# Nanobody mutations against a glycosyl hydrolase 108 family protein

The target was a glycosyl hydrolase 108 family protein from Rhizorhabdus sp., possibly a single domain of it.

Target sequence: MKTPFEQAVRYITRWEGVYSGDPADNGNWTGGKRGVGQLVGSQYGVTPAAIAGLRGIPVGSVTIETIRSITLEEAAKLALENYYLRPRLDMLPWNAVTASIMDFGWGAGPVQAIKLLQRMLDTADDGIMGPATAGAFRGLVTTQGVHFVAGAWWTIRDSFYELIIGKNPSNAKYEKGWDNRSRYFTPGDGEGWWAWFHA

Starting nanobody, numbered sequentially: EVQLVESGGGLVQAGGSLRLSCAASGFNFSLARFTWYRQAPGKEREWVAAIRFDGITDYADSVKGRFTISRDNSKNTVYLQMNSLKPEDTAVYYCNVRPIIGDESQVDYWGQGTQVTVSS

Backbone model:
Amino acid sequence: MKTPFEQAVRYITRWEGVYSGDPADNGNWTGGKRGVGQLVGSQYGVTPAAIAGLRGIPVGSVTIETIRSITLEEAAKLALENYYLRPRLDMLPWNAVTASIMDFGWGAGPVQAIKLLQRMLDTADDGIMGPATAGAFRGLVTTQGVHFVAGAWWTIRDSFYELIIGKNPSNAKYEKGWDNRSRYFTPGDGEGWWAWFHA
Amino acid sequence: EVQLVESGGGLVQAGGSLRLSCAASGFNFSLARFTWYRQAPGKEREWVAAIRFDGITDYADSVKGRFTISRDNSKNTVYLQMNSLKPEDTAVYYCNVRPIIGDESQVDYWGQGTQVTVSS
């Protein structure tokens, strides 16, 4: 079975671009807001603030060359910290469902991911991982198996994006991308993620 | 809009059976927990039975072995099969749902209820 770090690397290579210098993106500026500081860009989704924090340097010292020097390893370490460790998904058994929860939290936010998980588990839905949520997840996986729980989670992901589209129809242009990303974590996807993850 | 419509109540002799239905719409039926409650005149509403989205059931001690909750995801309907009915089972029976996906300001939803009367 692949590790959370190996999964983070695969997420980045599948869904993140390399260098981006878009001036409209707040995250490409050293000041963290469009027009504030210097436009230096991002790489693998890693912003000037994020790489400055990781390397222990002032954000004001970050240049375009600093950004272009960001490695997949650094990007994966930051993704693991922000979307796996800090939300405490490490309290869950590591399996295909947990990998999909981590991925969903990347797009919709870790708190939203945990709330939906908690509702599926009939626990308090405060968006905070704890022993009760983790215990209920282990129980569901033990009782129903990873394949059943992955299917339920895929349907929850899809239903959440349908809710978002209903609230703001301009989001309909993202529907295919959201559906593809949810489906990616199933045995039936055309890219073989399920077989790769379990090898 | 979430809607729950109970049916199947009525008058029945002690020892008899009834099957209650709860037809649901306005949310993803398969991604929801359903609960039956009941309320006798002058008494507090009492939890009766629950069924999780994965089919796991639970029952109040007073109805175990006599009542069976079930769901049919293809018909968007939850059932309560009530056997060996006693006069003490006389109440209005309510269907309750807690959807996984929905409005965060409203956790659960209630039907209008269906009357069950068990004569001695």

All structures and binding effects here were computed, and only experiments could confirm them.

## Design 1: Arg33 to Gly

Given Arg33 to Gly, the binder was predicted to bind far worse than the starting design. Arg33, in CDR1, had rested against the target's Asp122 and formed a salt bridge with it. Glycine offered neither charge nor side chain, which probably explained why no reliable binding mode emerged.

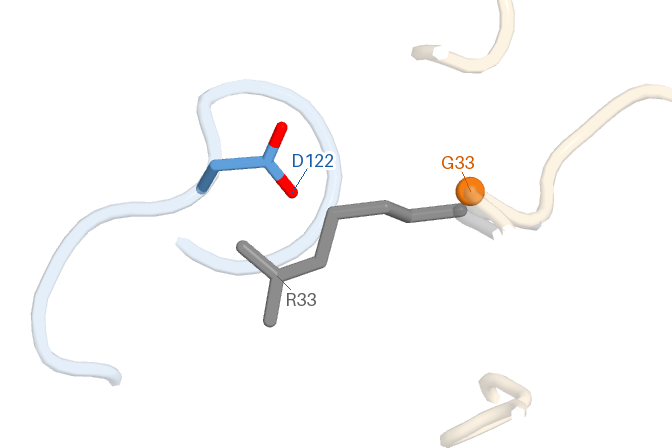
Arg33 to Gly overlaid on the earlier pose near Asp122, with the old side chain gray, the new one orange and target residues blue. Here and below, any dashes link polar atoms that lie close in one sampled model; the text goes by what most predictions agree on, which may be fewer bonds.

## Design 2: Ile101 to Val

Predicted binding after Ile101 to Val was stronger. In CDR3, isoleucine had touched the target's Leu116, Ser159, Phe160 and Leu163. Valine, one carbon smaller, exchanged Leu116 for Ile156 and kept the rest, perhaps fitting this largely hydrophobic helical surface more comfortably. This became the best design so far.

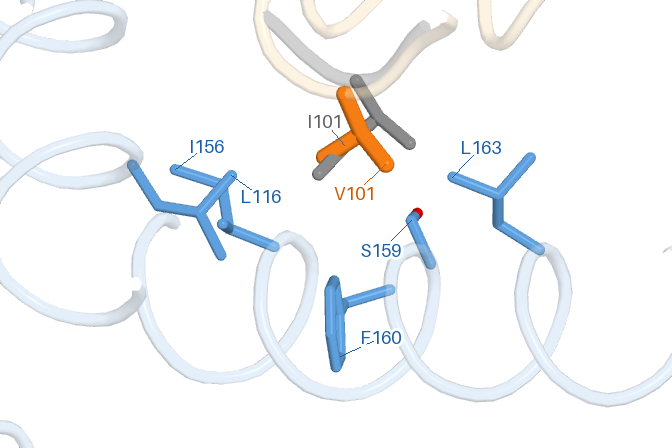
Ile101 to Val among target Leu116, Ile156, Ser159, Phe160 and Leu163.

## Design 3: Arg33 to Phe

If tested, Arg33 to Phe would be expected to fall far behind the best design so far. The complex could not be modeled with confidence. An uncharged ring could not replace the salt bridge to the target's Asp122, and apparently nothing in this sequence compensated.

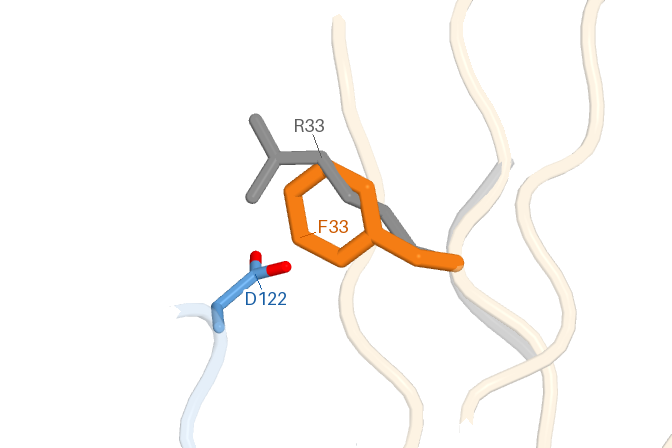
Arg33 to Phe overlaid on the earlier pose beside target Asp122.

## Design 4: Phe53 to Lys

The Phe53 to Lys variant was a much weaker predicted binder than the best design so far. This CDR2 ring had nestled among the target's Met120, Leu140, Phe148 and Ala152. Lysine yielded no dependable pose, plausibly because it brought a charge into a nonpolar patch.

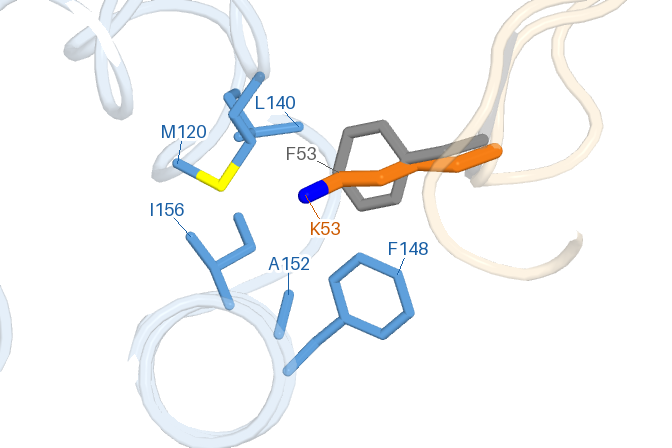
Phe53 to Lys overlaid on the earlier pose near target Met120, Leu140, Phe148 and Ala152.

## Design 5: Arg33 to Phe, Asp54 to Glu, Val107 to Pro

Modeling suggested that, with Arg33 to Phe, Asp54 to Glu and Val107 to Pro, the binder gained affinity. Phe33 lay against the target's Met120 and Asp122. The salt bridge from position 33 was gone, but the binder's Arg98 formed a new one with Asp122.

In CDR2, Asp54 had hydrogen-bonded to the target's Gln144 and touched Phe148; the longer Glu54 lost that bond but lay along Leu140, Gln144 and Phe148. Position 107, in CDR3, made no lasting target contact before or after.

Arg98 may have made the phenylalanine tolerable here, though no single mutation could be credited. All three were carried forward in the new best design so far.

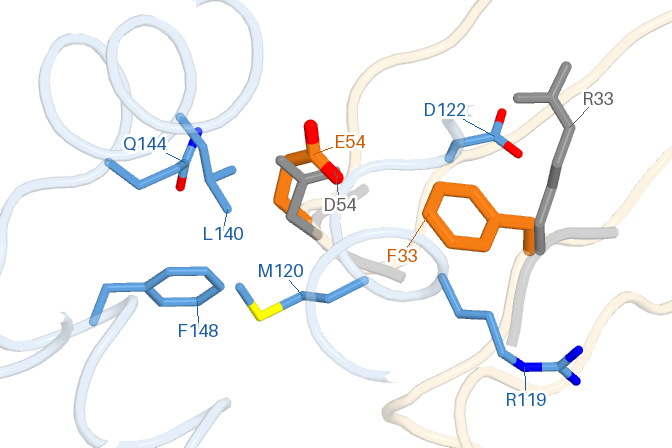
Asp54 to Glu and Arg33 to Phe with target Met120, Asp122, Leu140, Gln144 and Phe148.

## Design 6: Asn28 to Val, Pro99 to Phe, Ile100 to Thr

Together, Asn28 to Val, Pro99 to Phe and Ile100 to Thr made the binder much less sticky in the prediction, and its placement became uncertain. Asn28 in CDR1 had only grazed the target's Thr155 and Ser159, and Pro99 in CDR3 had no persistent contact. Ile100 had leaned on the target's Arg119, Met120 and Ile156. Polar threonine may have suited that spot poorly, but the three effects could not be separated.

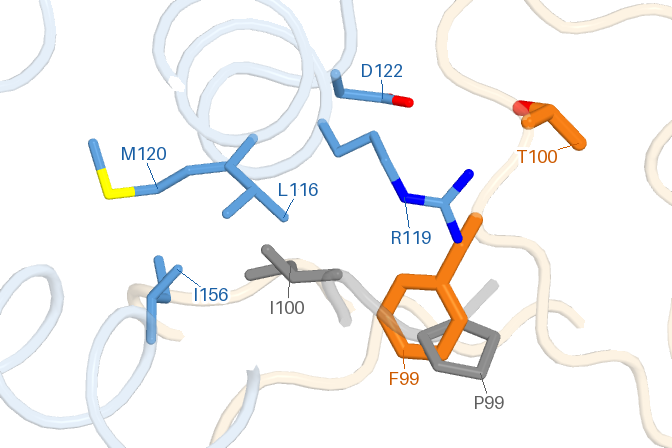
Ile100 to Thr and Pro99 to Phe overlaid on the earlier pose near target Arg119, Met120 and Ile156.

## Design 7: Leu31 to Thr, Phe33 to Lys, Arg52 to Phe

With Leu31 to Thr, Phe33 to Lys and Arg52 to Phe, the binder was expected to bind far worse. Leu31 in CDR1 had covered the target's Thr155 and Ile156, Phe33 had met Met120 and Asp122, and Arg52 in CDR2 had formed a salt bridge with Asp122. No credible pose remained. Lysine's charge apparently could not offset the combined loss of nonpolar surface and that bridge.

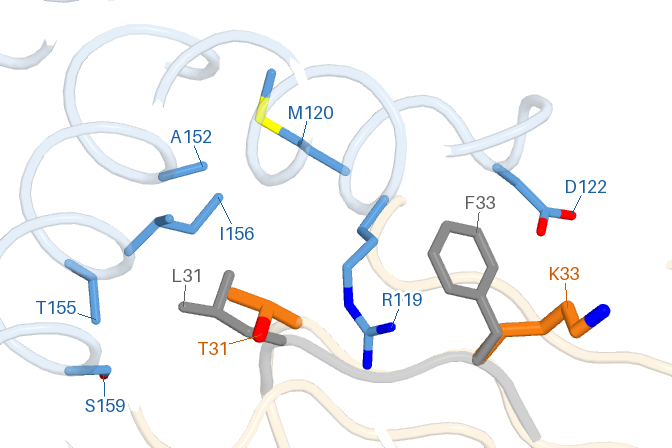
Phe33 to Lys and Leu31 to Thr overlaid on the earlier pose near target Met120, Asp122, Thr155 and Ile156.

## Design 8: Phe33 to Leu, Glu54 to Asp, Val101 to Met

Computed binding after Phe33 to Leu, Glu54 to Asp and Val101 to Met was much weaker, with no trustworthy pose. The mutations removed the ring beside the target's Met120, shortened the side chain along Leu140, Gln144 and Phe148, and lengthened the one against Ile156, Ser159 and Phe160. Each preserved general chemical character, suggesting that shape mattered, though the responsible position stayed unknown.

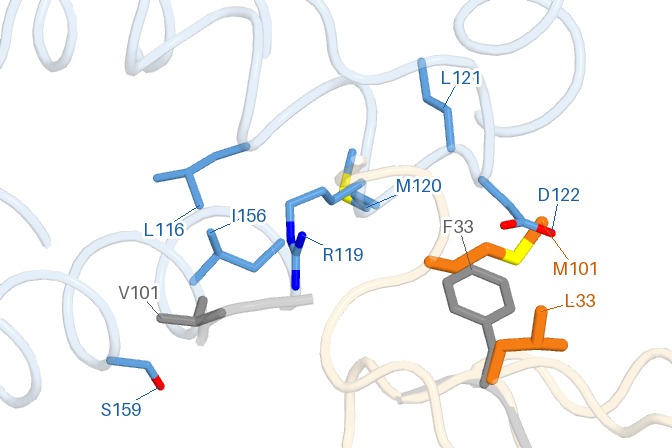
Val101 to Met and Phe33 to Leu overlaid on the earlier pose near target Met120, Asp122, Ile156 and Ser159.

## Design 9: Leu31 to Ala

In a test, Leu31 to Ala would be expected to trail the best design so far by a wide margin. The modeled binder found no settled position. Alanine's methyl group was probably too short to cover the target's Thr155 and Ile156 as leucine had.

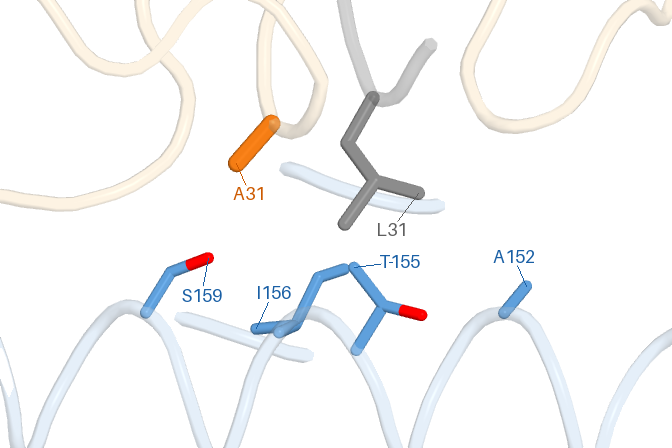
Leu31 to Ala near target Thr155 and Ile156.

## Design 10: Phe53 to Leu

Set against the best design so far, the Phe53 to Leu variant was a far weaker predicted binder. Phenylalanine had sat against the target's Met120, Leu140 and Phe148, whereas leucine only brushed Met120, Phe148 and Ala152. Taken with the lysine result, this suggested that the patch needed a broad ring as well as hydrophobicity.

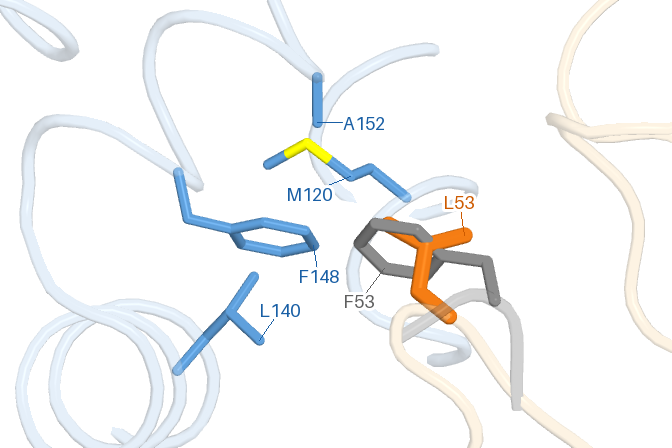
Phe53 to Leu among target Met120, Leu140, Phe148 and Ala152.

## Design 11: Phe33 to Arg, Ile100 to Leu, Gly102 to Leu

Modeling suggested that, upon Phe33 to Arg, Ile100 to Leu and Gly102 to Leu, the binder lost much of its affinity. Restoring arginine, once the partner of the target's Asp122, did not secure a convincing pose. Leucine at 100 reshaped the side chain that had met Arg119, Met120 and Ile156. Gly102 in CDR3 had just skimmed the target's Leu163, and added bulk there might have strained the loop.

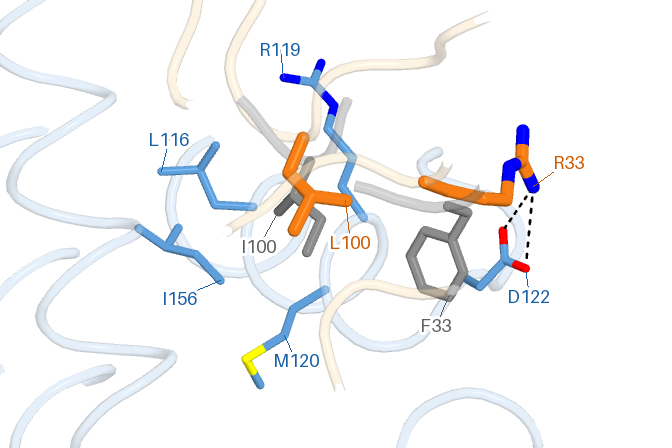
Ile100 to Leu and Phe33 to Arg near target Arg119, Met120, Asp122 and Ile156.

## Design 12: Ile100 to Leu

Alone, Ile100 to Leu left the binder far less sticky in the model, with no clear docking arrangement. Leucine matches isoleucine in size but branches farther from the backbone, so the fit against the target's Arg119, Met120 and Ile156 seemed to depend on exact shape. This mutation could by itself have accounted for design 11.

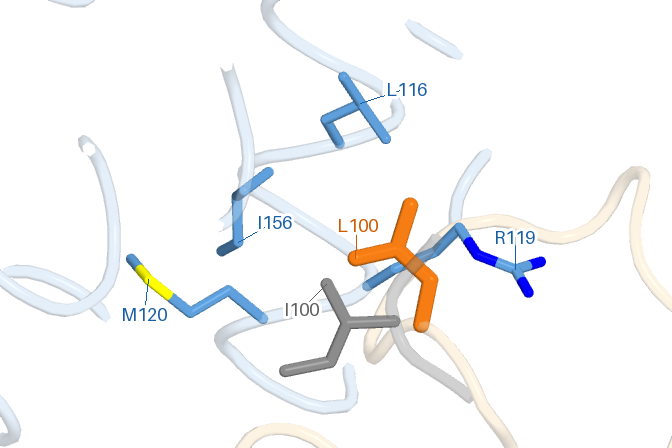
Ile100 to Leu overlaid on the earlier pose near target Arg119, Met120 and Ile156.

## Design 13: Arg52 to Gln, Pro99 to Leu, Glu104 to Tyr

Given Arg52 to Gln, Pro99 to Leu and Glu104 to Tyr, the binder was predicted to bind far worse, and its pose was unresolved. Arg52 had paired with the target's Asp122, and Glu104 in CDR3 with Lys115. Neutral replacements could form neither salt bridge, although losing Pro99, which had no stable contact, might also have contributed.

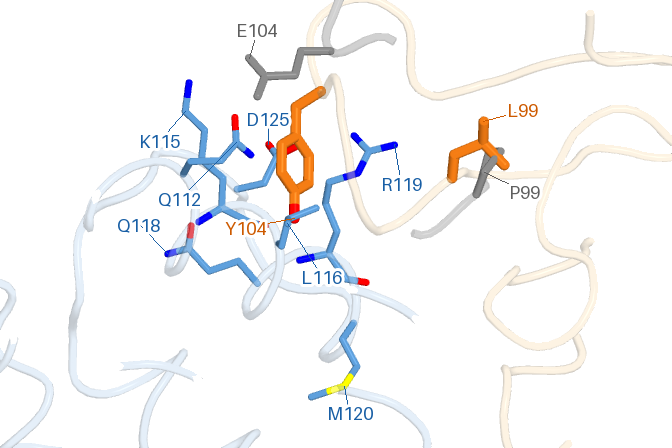
Glu104 to Tyr and Pro99 to Leu overlaid on the earlier pose near target Lys115 and Arg119.

## Design 14: Pro99 to Asn

Predicted binding after Pro99 to Asn was much weaker, and no reliable pose was found. Contacts did not explain this, since Pro99 had no steady target partner. Proline restricts the backbone, and may have positioned its binder neighbors Arg98, Ile100 and Val101.

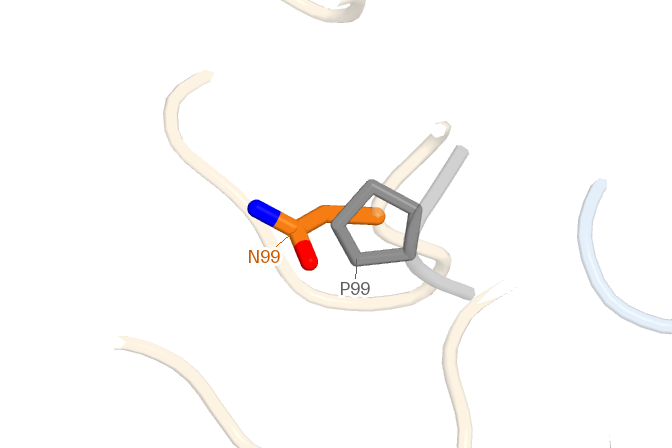
Pro99 to Asn, with no target residue close enough to be drawn.

## Design 15: Pro99 to Val

If tested, Pro99 to Val would be expected to finish far behind the best design so far. Valine is nonpolar and close to proline in size, yet it too left the complex ill-defined. This supported the inference that proline's backbone constraint mattered, and offered a possible explanation for designs 6 and 13.

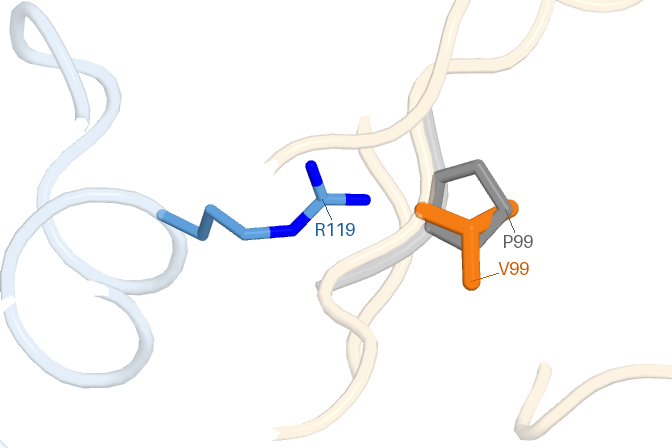
Pro99 to Val overlaid on the earlier pose near target Arg119.

## The final design and what the target wanted

Design 5 was the best overall, carrying Arg33 to Phe, Asp54 to Glu, Ile101 to Val and Val107 to Pro. It was predicted to bind far better than the starting design, with moderate confidence in its interface.

Final sequence: EVQLVESGGGLVQAGGSLRLSCAASGFNFSLAFFTWYRQAPGKEREWVAAIRFEGITDYADSVKGRFTISRDNSKNTVYLQMNSLKPEDTAVYYCNVRPIVGDESQPDYWGQGTQVTVSS

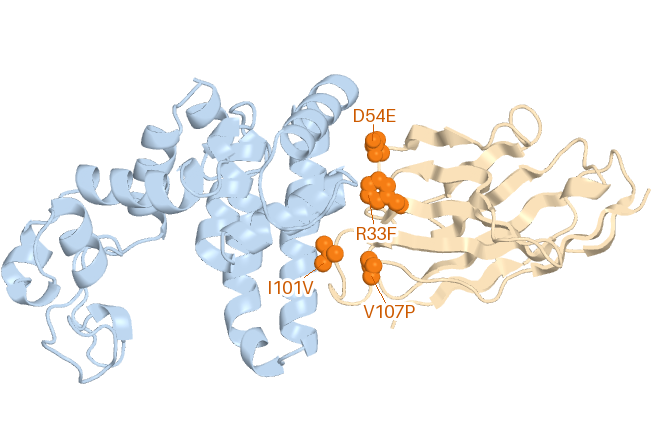
The whole final complex, with the target pale blue, the binder pale orange and side chains that differ from the start as orange spheres.

The predictions favored closely fitted nonpolar side chains against the target's helices: the binder's Leu31 against Thr155 and Ile156, Phe53 against Met120, Leu140 and Phe148, Ile100 against Arg119, Met120 and Ile156, and the compact Val101 against Ile156, Ser159 and Phe160.

They also favored complementary charges, with the binder's Arg52 and Arg98 meeting the target's Asp122, and Glu104 meeting Lys115, although none of these was mutated alone. Phe33 was favored only in combination with Glu54 and Pro107.

The predictions argued against shrinking Leu31, replacing the Phe53 ring with a charged or aliphatic side chain, changing the branching of Ile100, or removing a positive partner of the target's Asp122 without compensation. They also favored keeping Pro99, probably for the shape it gave CDR3.